The starting design is an 80-residue helical minibinder modelled against a peroxynitrite isomerase from Actinomycetota. The structures and changes in affinity described here all come from computation, and none is a laboratory measurement.

Target sequence: MPVSLHEACQPLALLLGEWHGSGRGQYPGLTEFEYREQVTFSHVGKPFLTYSQKTQNVFDSQPLHSEQGFLRIIDDKKLEMVVAQPTGIVEVHDGFYASNPESCLINLHATQVSGTATAKPVEQVQRLLRIADNVLTYNVSMAAGGEPIQQHLEASLERVPSS

Starting binder sequence: NKKGLTKEEKKKEKLKESFSKFIYNLLQMVKRYAKDKEELKKYAKGYIKKQGVEEFFDEEELEILQKAFDETVEEFAKEQ

Here is the predicted structure of the unmutated complex.
Amino acid sequence: MPVSLHEACQPLALLLGEWHGSGRGQYPGLTEFEYREQVTFSHVGKPFLTYSQKTQNVFDSQPLHSEQGFLRIIDDKKLEMVVAQPTGIVEVHDGFYASNPESCLINLHATQVSGTATAKPVEQVQRLLRIADNVLTYNVSMAAGGEPIQQHLEASLERVPSS
Amino acid sequence: NKKGLTKEEKKKEKLKESFSKFIYNLLQMVKRYAKDKEELKKYAKGYIKKQGVEEFFDEEELEILQKAFDETVEEFAKEQ
């Protein structure tokens, strides 16, 4: 039995579903790279959305990265998000959103980035996501390894039609 | 005096606070390329334009963004 989307989440209903596309990354000390990506936003009828993401090498389709989290809708325009990564990193974000009938924007900045004892440290993460014309685009900026915060990832994903 | 602000005024205050944090973090990202306050403003505005941020807000919200931008740039420049 399908659960109705929580009223608080209605302004962000455009996020719901599967998104497939590709992205590219850069960072000091890395060769620029490209990846395929799948992102899913879903819900269970509570005032939050579930988030999952995975990527693969564009050349051989081997898994590269994944993450999971929860996007919490707090008040009009205000968001929180938690993200967990297999690299041992956990991000806690504050942010805001804008919503319109066919578009939305989400901006998040980490108030905490923590890691397990063996994780490579990450000092800061910021995430900007936009949906327009059934395309989800994002930018991720990162500070890590003594480098100042700078653009790290960008991607463009199209909504996967549901049947 | 909690009754001094309407629900709508509280929403605008929260939005301005969010914009200020966004601008501050953006300035942190672009400061490595900027030689002075004018370049800080130029690069930050360029990012906002390139990412299409303004397309998602109405005229009133854009006025709030502009105010947050101006104030945050001044505060940021003093810290440097």

The binder lays its first helix across the target's strands. Binder S18, F19 and F22 gather around target F96, with F22 also reaching N107. Further along, binder K21 meets target H109, N25 meets Q126, and M29 and R32 rest on the stretch from P148 to Q150. From the second helix, Y47 and Q51 touch target L128, and the following loop places V53, F56 and F57 on a patch around target A98 and L105. Two salt bridges lie at the edge, joining binder K14 to target D75 and binder E61 to target K77.

Each variant is compared with the reference, the best design so far, which is initially the starting design.

## Variant 1: S18A

Binder S18, in the first helix, lies against target F96, and S18A removes its hydroxyl group. Predicted affinity is essentially unchanged, so the reference stays.

A18 still touches F96. The hydroxyl appears to contribute little, as a methyl group can make the same contact.

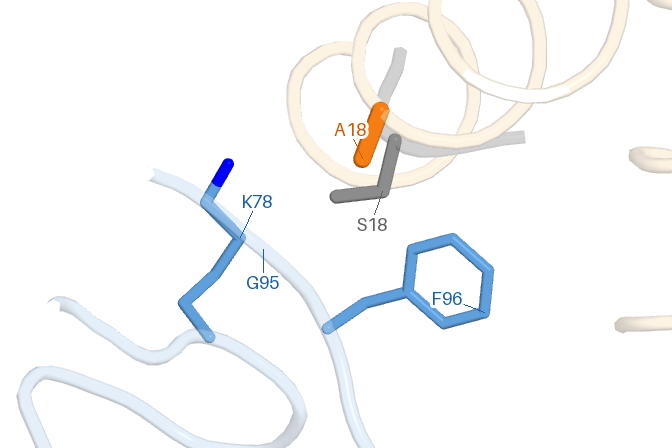
S18A is shown with target K78, G95 and F96, with the old side chain in gray, the new one in orange and target residues in blue. In every panel, a dashed line is a polar contact in that particular model; only those that persist from model to model count as bonds in the text.

## Variant 2: V53M

In the binder's loop, V53 contacts target L105. V53M replaces it with a longer, more flexible hydrophobic residue. The variant matches the reference in predicted affinity and is not adopted.

M53 reaches both L105 and L128, and the backbone of binder Q51 gains a hydrogen bond to target R130. The extra contact may be offset by the cost of holding a flexible side chain still.

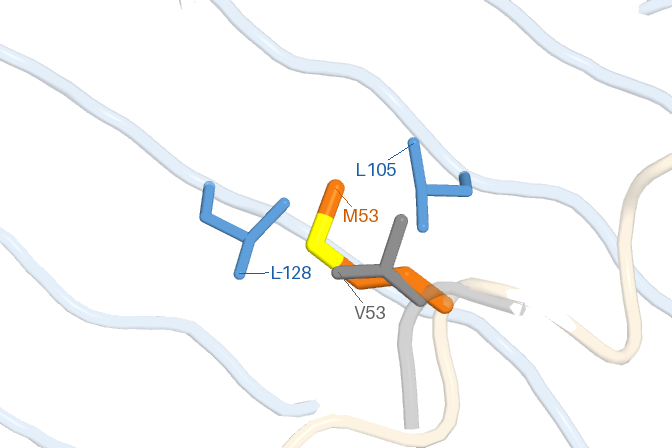
V53M is shown beside target L105 and L128.

## Variant 3: F22Y and M29H

Two substitutions add polarity to the first helix: F22Y, where the ring rests on target F96 and N107, and M29H, where methionine lies on target I149 and Q150. Predicted affinity is much lower, and the pair is discarded.

Y22 keeps both neighbours, but H29 loses I149, and binder Q51 loses its hydrogen bond to target R130. Histidine may suit the greasy I149 poorly, or the tyrosine hydroxyl may be costly to bury. This variant cannot separate the two.

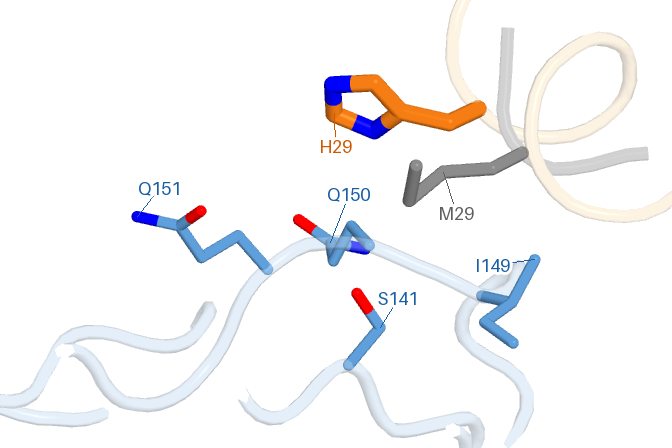
M29H is shown with target S141, I149, Q150 and Q151.

## Variant 4: F57A

Binder F57 extends from the loop onto target F96 and A98. F57A cuts it back to a methyl group. The result is a much lower predicted affinity, and F57 is retained.

The variant has no reliable placement on the target, so its contacts cannot be read. The phenyl ring is probably a hydrophobic anchor, covering a surface that alanine is too small to reach.

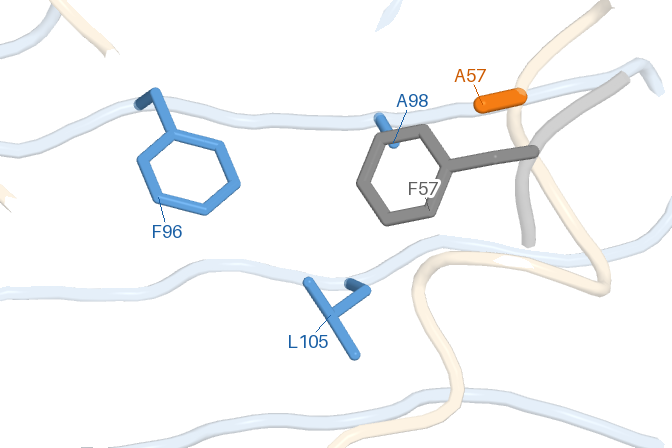
F57A is shown with target F96, A98 and L105.

## Variant 5: S18E

S18E puts a negative charge in place of the binder serine that touches target F96. There is no appreciable change in predicted affinity, and the reference stands.

E18 forms a salt bridge with target K78 and lies against G95 and F96. An exposed ion pair often gains little, since both charges give up contact with water. Together with S18A, this suggests a fairly tolerant position.

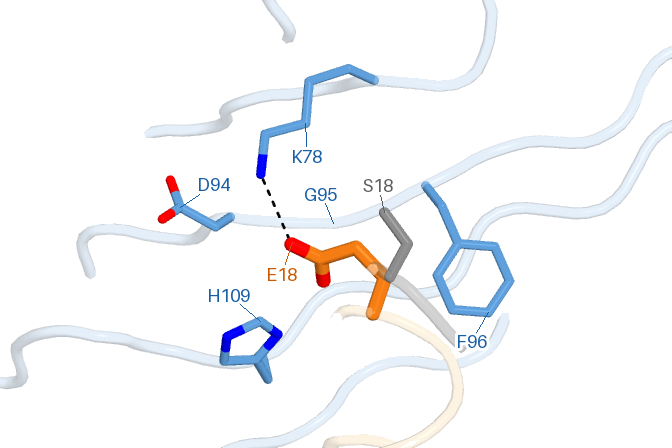
S18E is shown among target K78, D94, G95, F96 and H109.

## Variant 6: F22I

F22I exchanges the binder ring that sits on target F96 and N107 for a branched aliphatic side chain. Predicted affinity is far lower, so the substitution is dropped.

No dependable binding arrangement emerges. Because isoleucine is also hydrophobic, the loss suggests that this site needs the reach and flat shape of phenylalanine.

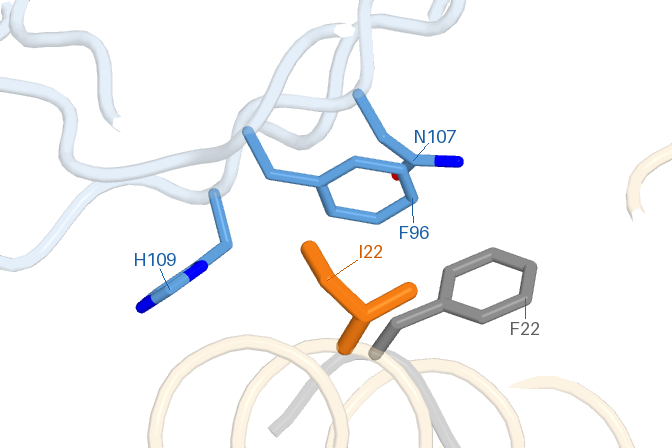
F22I is shown with target F96, N107 and H109.

## Variant 7: R32F

Late in the first helix, binder R32 leans on target P148 and hydrogen-bonds to Q150. With R32F, predicted affinity is lower, and arginine stays.

F32 preserves the proline contact but has no group with which to make the hydrogen bond. That missing polar interaction is the likely cost.

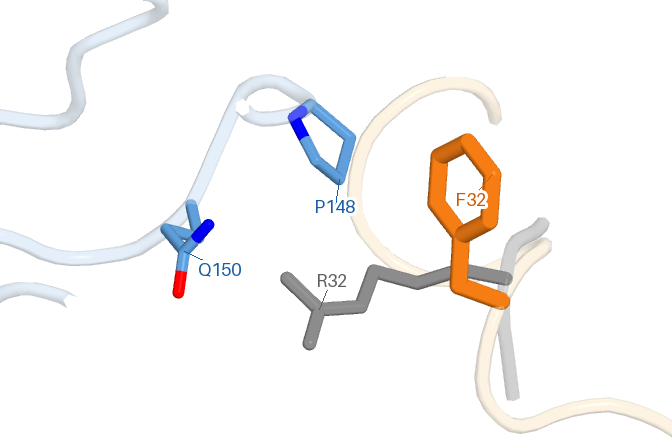
R32F is shown next to target P148 and Q150.

## Variant 8: K11H

Binder K11, early in the first helix, only grazes target D76. K11H makes it shorter and largely neutral. This variant has lower predicted affinity than the reference and is set aside.

H11 settles against D76 and hydrogen-bonds to its backbone. Binder N25 also gains contact with target I149, and R32 with Q150. These additions do not explain the decline, though losing a positive charge near an aspartate might contribute.

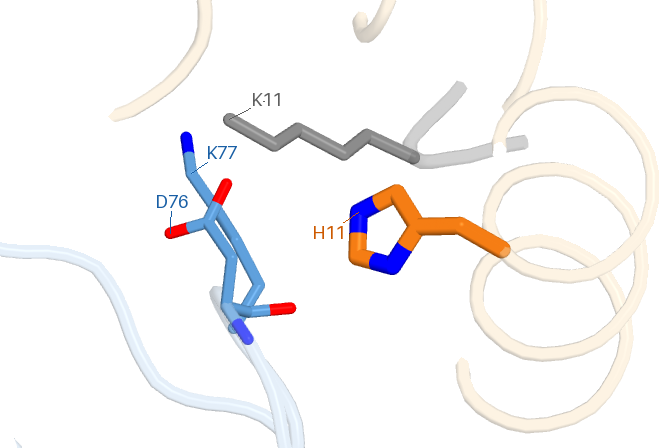
K11H is shown with target D76 and K77.

## Variant 9: K14N

K14N places a short, neutral amide where the binder's lysine forms a salt bridge with target D75. Predicted affinity is higher, and this variant becomes the reference.

N14 only brushes target D75, D76 and K78, while binder K11 now rests on target K77 and R32 lies against Q150. The salt bridge seems to have been dispensable. One possibility is that removing a long, positive side chain near target K77 and K78 lets this end of the helix sit more comfortably.

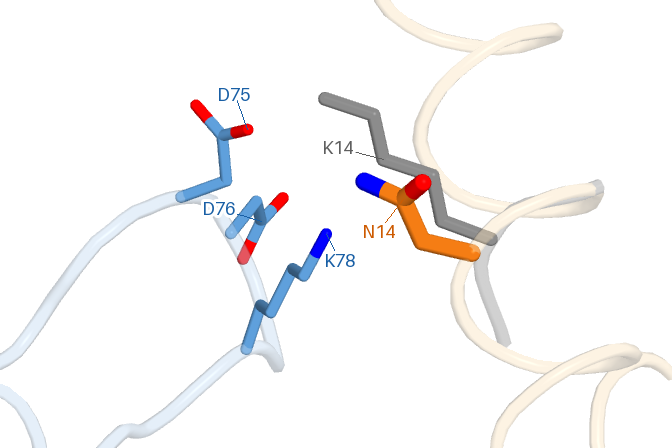
K14N is shown with target D75, D76 and K78.

## Variant 10: S18H, F57W and E61R

S18H enlarges the binder residue beside target F96, F57W enlarges the ring on target F96 and A98, and E61R reverses the third-helix charge paired with target K77. Together they give much lower predicted affinity, and none is kept.

The binder's position becomes uncertain. Histidine or tryptophan could crowd F96, and arginine could repel K77, but the responsibility cannot be assigned to any one of them.

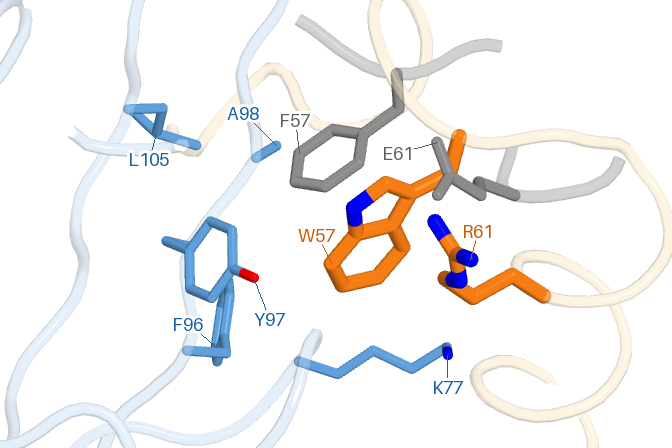
F57W and E61R are shown with target K77, F96, Y97, A98 and L105.

## Variant 11: F22Y, N25K and F57M

This variant combines F22Y and F57M, at two binder rings flanking target F96, with N25K. In the reference, N25 hydrogen-bonds to target H109 and touches Q126. Predicted affinity is far lower, leaving the reference in place.

The binder shifts on the target. Y22 still meets F96 and N107, K25 touches H109 without the hydrogen bond, and M57 scarcely reaches F96. Binder M29 and R32 lose packing against target Q150, and Q51 loses its bond to R130. New contacts from binder M29 to target Q124 and from Y47 to Q126 apparently do not compensate. A weakened anchor at position 57 would fit the F57A result, although the other substitutions may matter too.

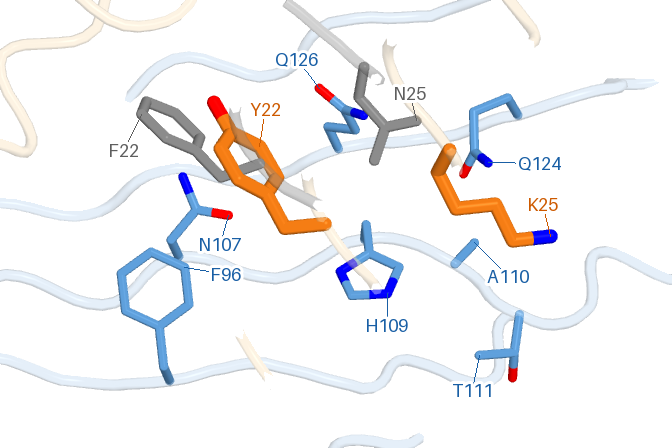
F22Y and N25K are shown with target residues including F96, N107, H109, Q124 and Q126.

## Variant 12: N25F, R32H and F56M

N25F and R32H alter the binder's hydrogen-bond partners for target H109 and Q150. F56M replaces a loop ring that covers target S103, C104, L105 and R130, at a position whose backbone bonds to N100. The combination is lower in predicted affinity and is not carried forward.

F25 touches H109 and Q124, H32 keeps only P148, and M56 gains A98 and S99 while losing R130 and the N100 bond. Binder Q51 also loses its bond to target R130, and K11 leaves K77. The loss of several hydrogen bonds is a plausible cause, with position 32 echoing R32F.

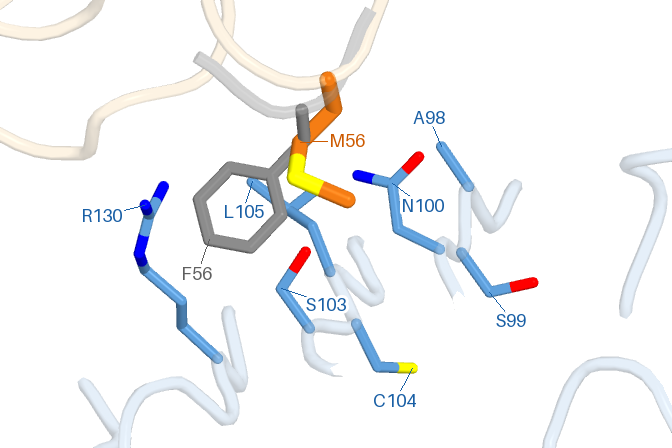
F56M is shown with target residues including A98, N100, L105 and R130.

## Variant 13: M29F and Q51Y

M29F and Q51Y introduce two aromatic rings. Binder M29 contacts target I149 and Q150, while Q51 touches target L128 and hydrogen-bonds to R130. Predicted affinity comes out much lower, and both are rejected.

F29 loses I149, as H29 did. Y51 keeps L128 but bonds to R130 through its backbone. Nearby, binder E55 gains a salt bridge to R130, and F56 picks up target A98 and S99 while losing its bond to N100. The K11 contact with target K77 and the R32 packing on Q150 also disappear. Rigid rings may fit these sites less well than flexible chains, though neither substitution is tested alone.

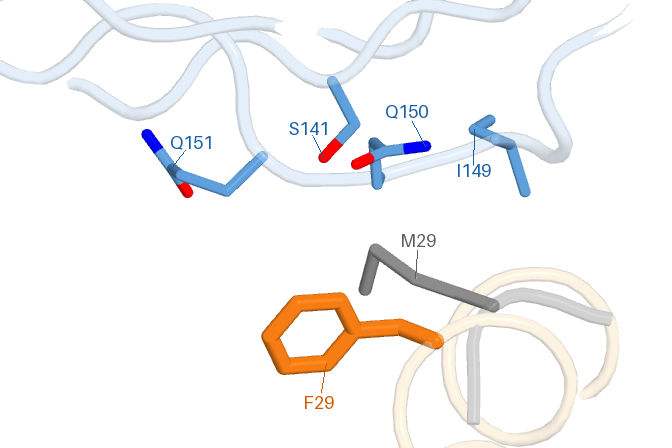
M29F is shown with target S141, I149, Q150 and Q151.

## Variant 14: K3E, F19Y and E61D

K3E reverses a charge near the binder's N-terminus that has no lasting target contact. F19Y adds a hydroxyl to a ring on target F96, and E61D shortens the acid paired with target K77. Predicted affinity is higher, and all three enter the reference.

E3 remains free, Y19 stays on F96, and D61 keeps the salt bridge. Elsewhere, binder K7 pairs with target D76, S18 bonds to the G95 backbone, and F22 reaches Q126. A salt bridge from binder K21 to target D94 is lost, as is R32 packing on Q150. The conservative changes may seat the helix a little better, but no single substitution can be credited.

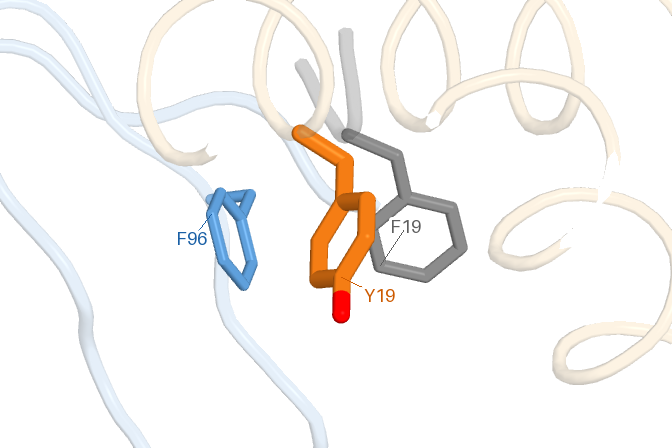
F19Y is shown against target F96.

## Variant 15: K10R and S18G

K10R changes a first-helix lysine with no steady partner on the target. S18G removes a binder side chain that now touches target G95 and F96 and bonds to the G95 backbone. The pair yields higher predicted affinity and becomes the reference.

R10 lies against target D75 and forms a salt bridge with it, while G18 hardly contacts F96. Binder N14 gains a hydrogen bond to D75 and contact with K77. Binder K7 loses its pairing with target D76, and K2 comes near the like-charged target K78. Arginine may secure the acidic edge while glycine allows a closer approach, but their separate effects are unknown.

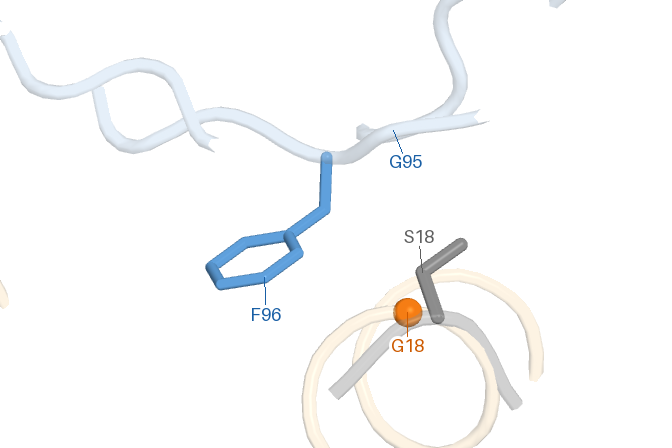
S18G is shown with target G95 and F96.

## The resulting design

Variant 15 is the best design overall, carrying K3E, K10R, K14N, S18G, F19Y and E61D. Its predicted affinity is much higher than that of the starting design, and its interface is modelled with confidence.

Final binder sequence: NKEGLTKEERKKENLKEGYSKFIYNLLQMVKRYAKDKEELKKYAKGYIKKQGVEEFFDEEDLEILQKAFDETVEEFAKEQ

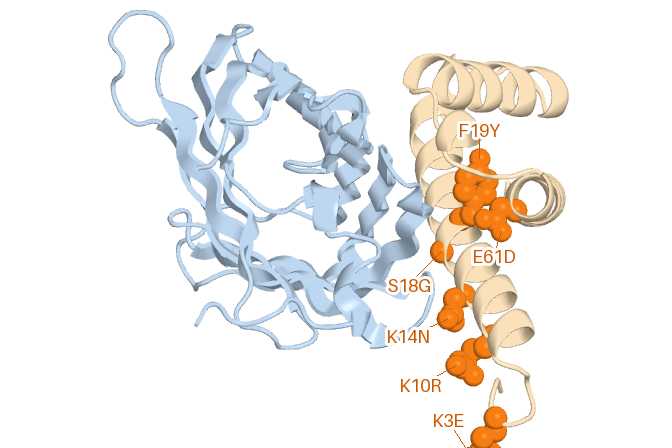
The final complex is shown with the target in pale blue, the binder in pale orange and the side chains that differ from the start as orange spheres.

## What the target wants

The predictions favor an aromatic cluster around target F96. Phenylalanine at binder positions 22 and 57 has the clearest support, and position 19 accommodates phenylalanine or tyrosine. In the loop, F56 and either valine or methionine at 53 cover target L105. Binder R32 is favored for its hydrogen bond to target Q150. Keeping M29 on target I149 and Q51 on R130 also looks sensible, although both were changed only in combinations.

Along the charged edge from target D75 to K78, the predictions favor a neutral asparagine over lysine at binder position 14, and lysine over histidine at 11. The best design also offers R10 to target D75 and an acid at 61 to K77. Position 18 tolerates serine, alanine or glutamate, and is glycine in the best design.

The changes to avoid are shrinking the rings at 22 and 57 and removing the hydrogen-bonding group at 32. Tyrosine at 22 and rings at 29 are suspect, since they appear only in combinations with much lower predicted affinity. An added contact or salt bridge is not in itself a reason to expect tighter binding.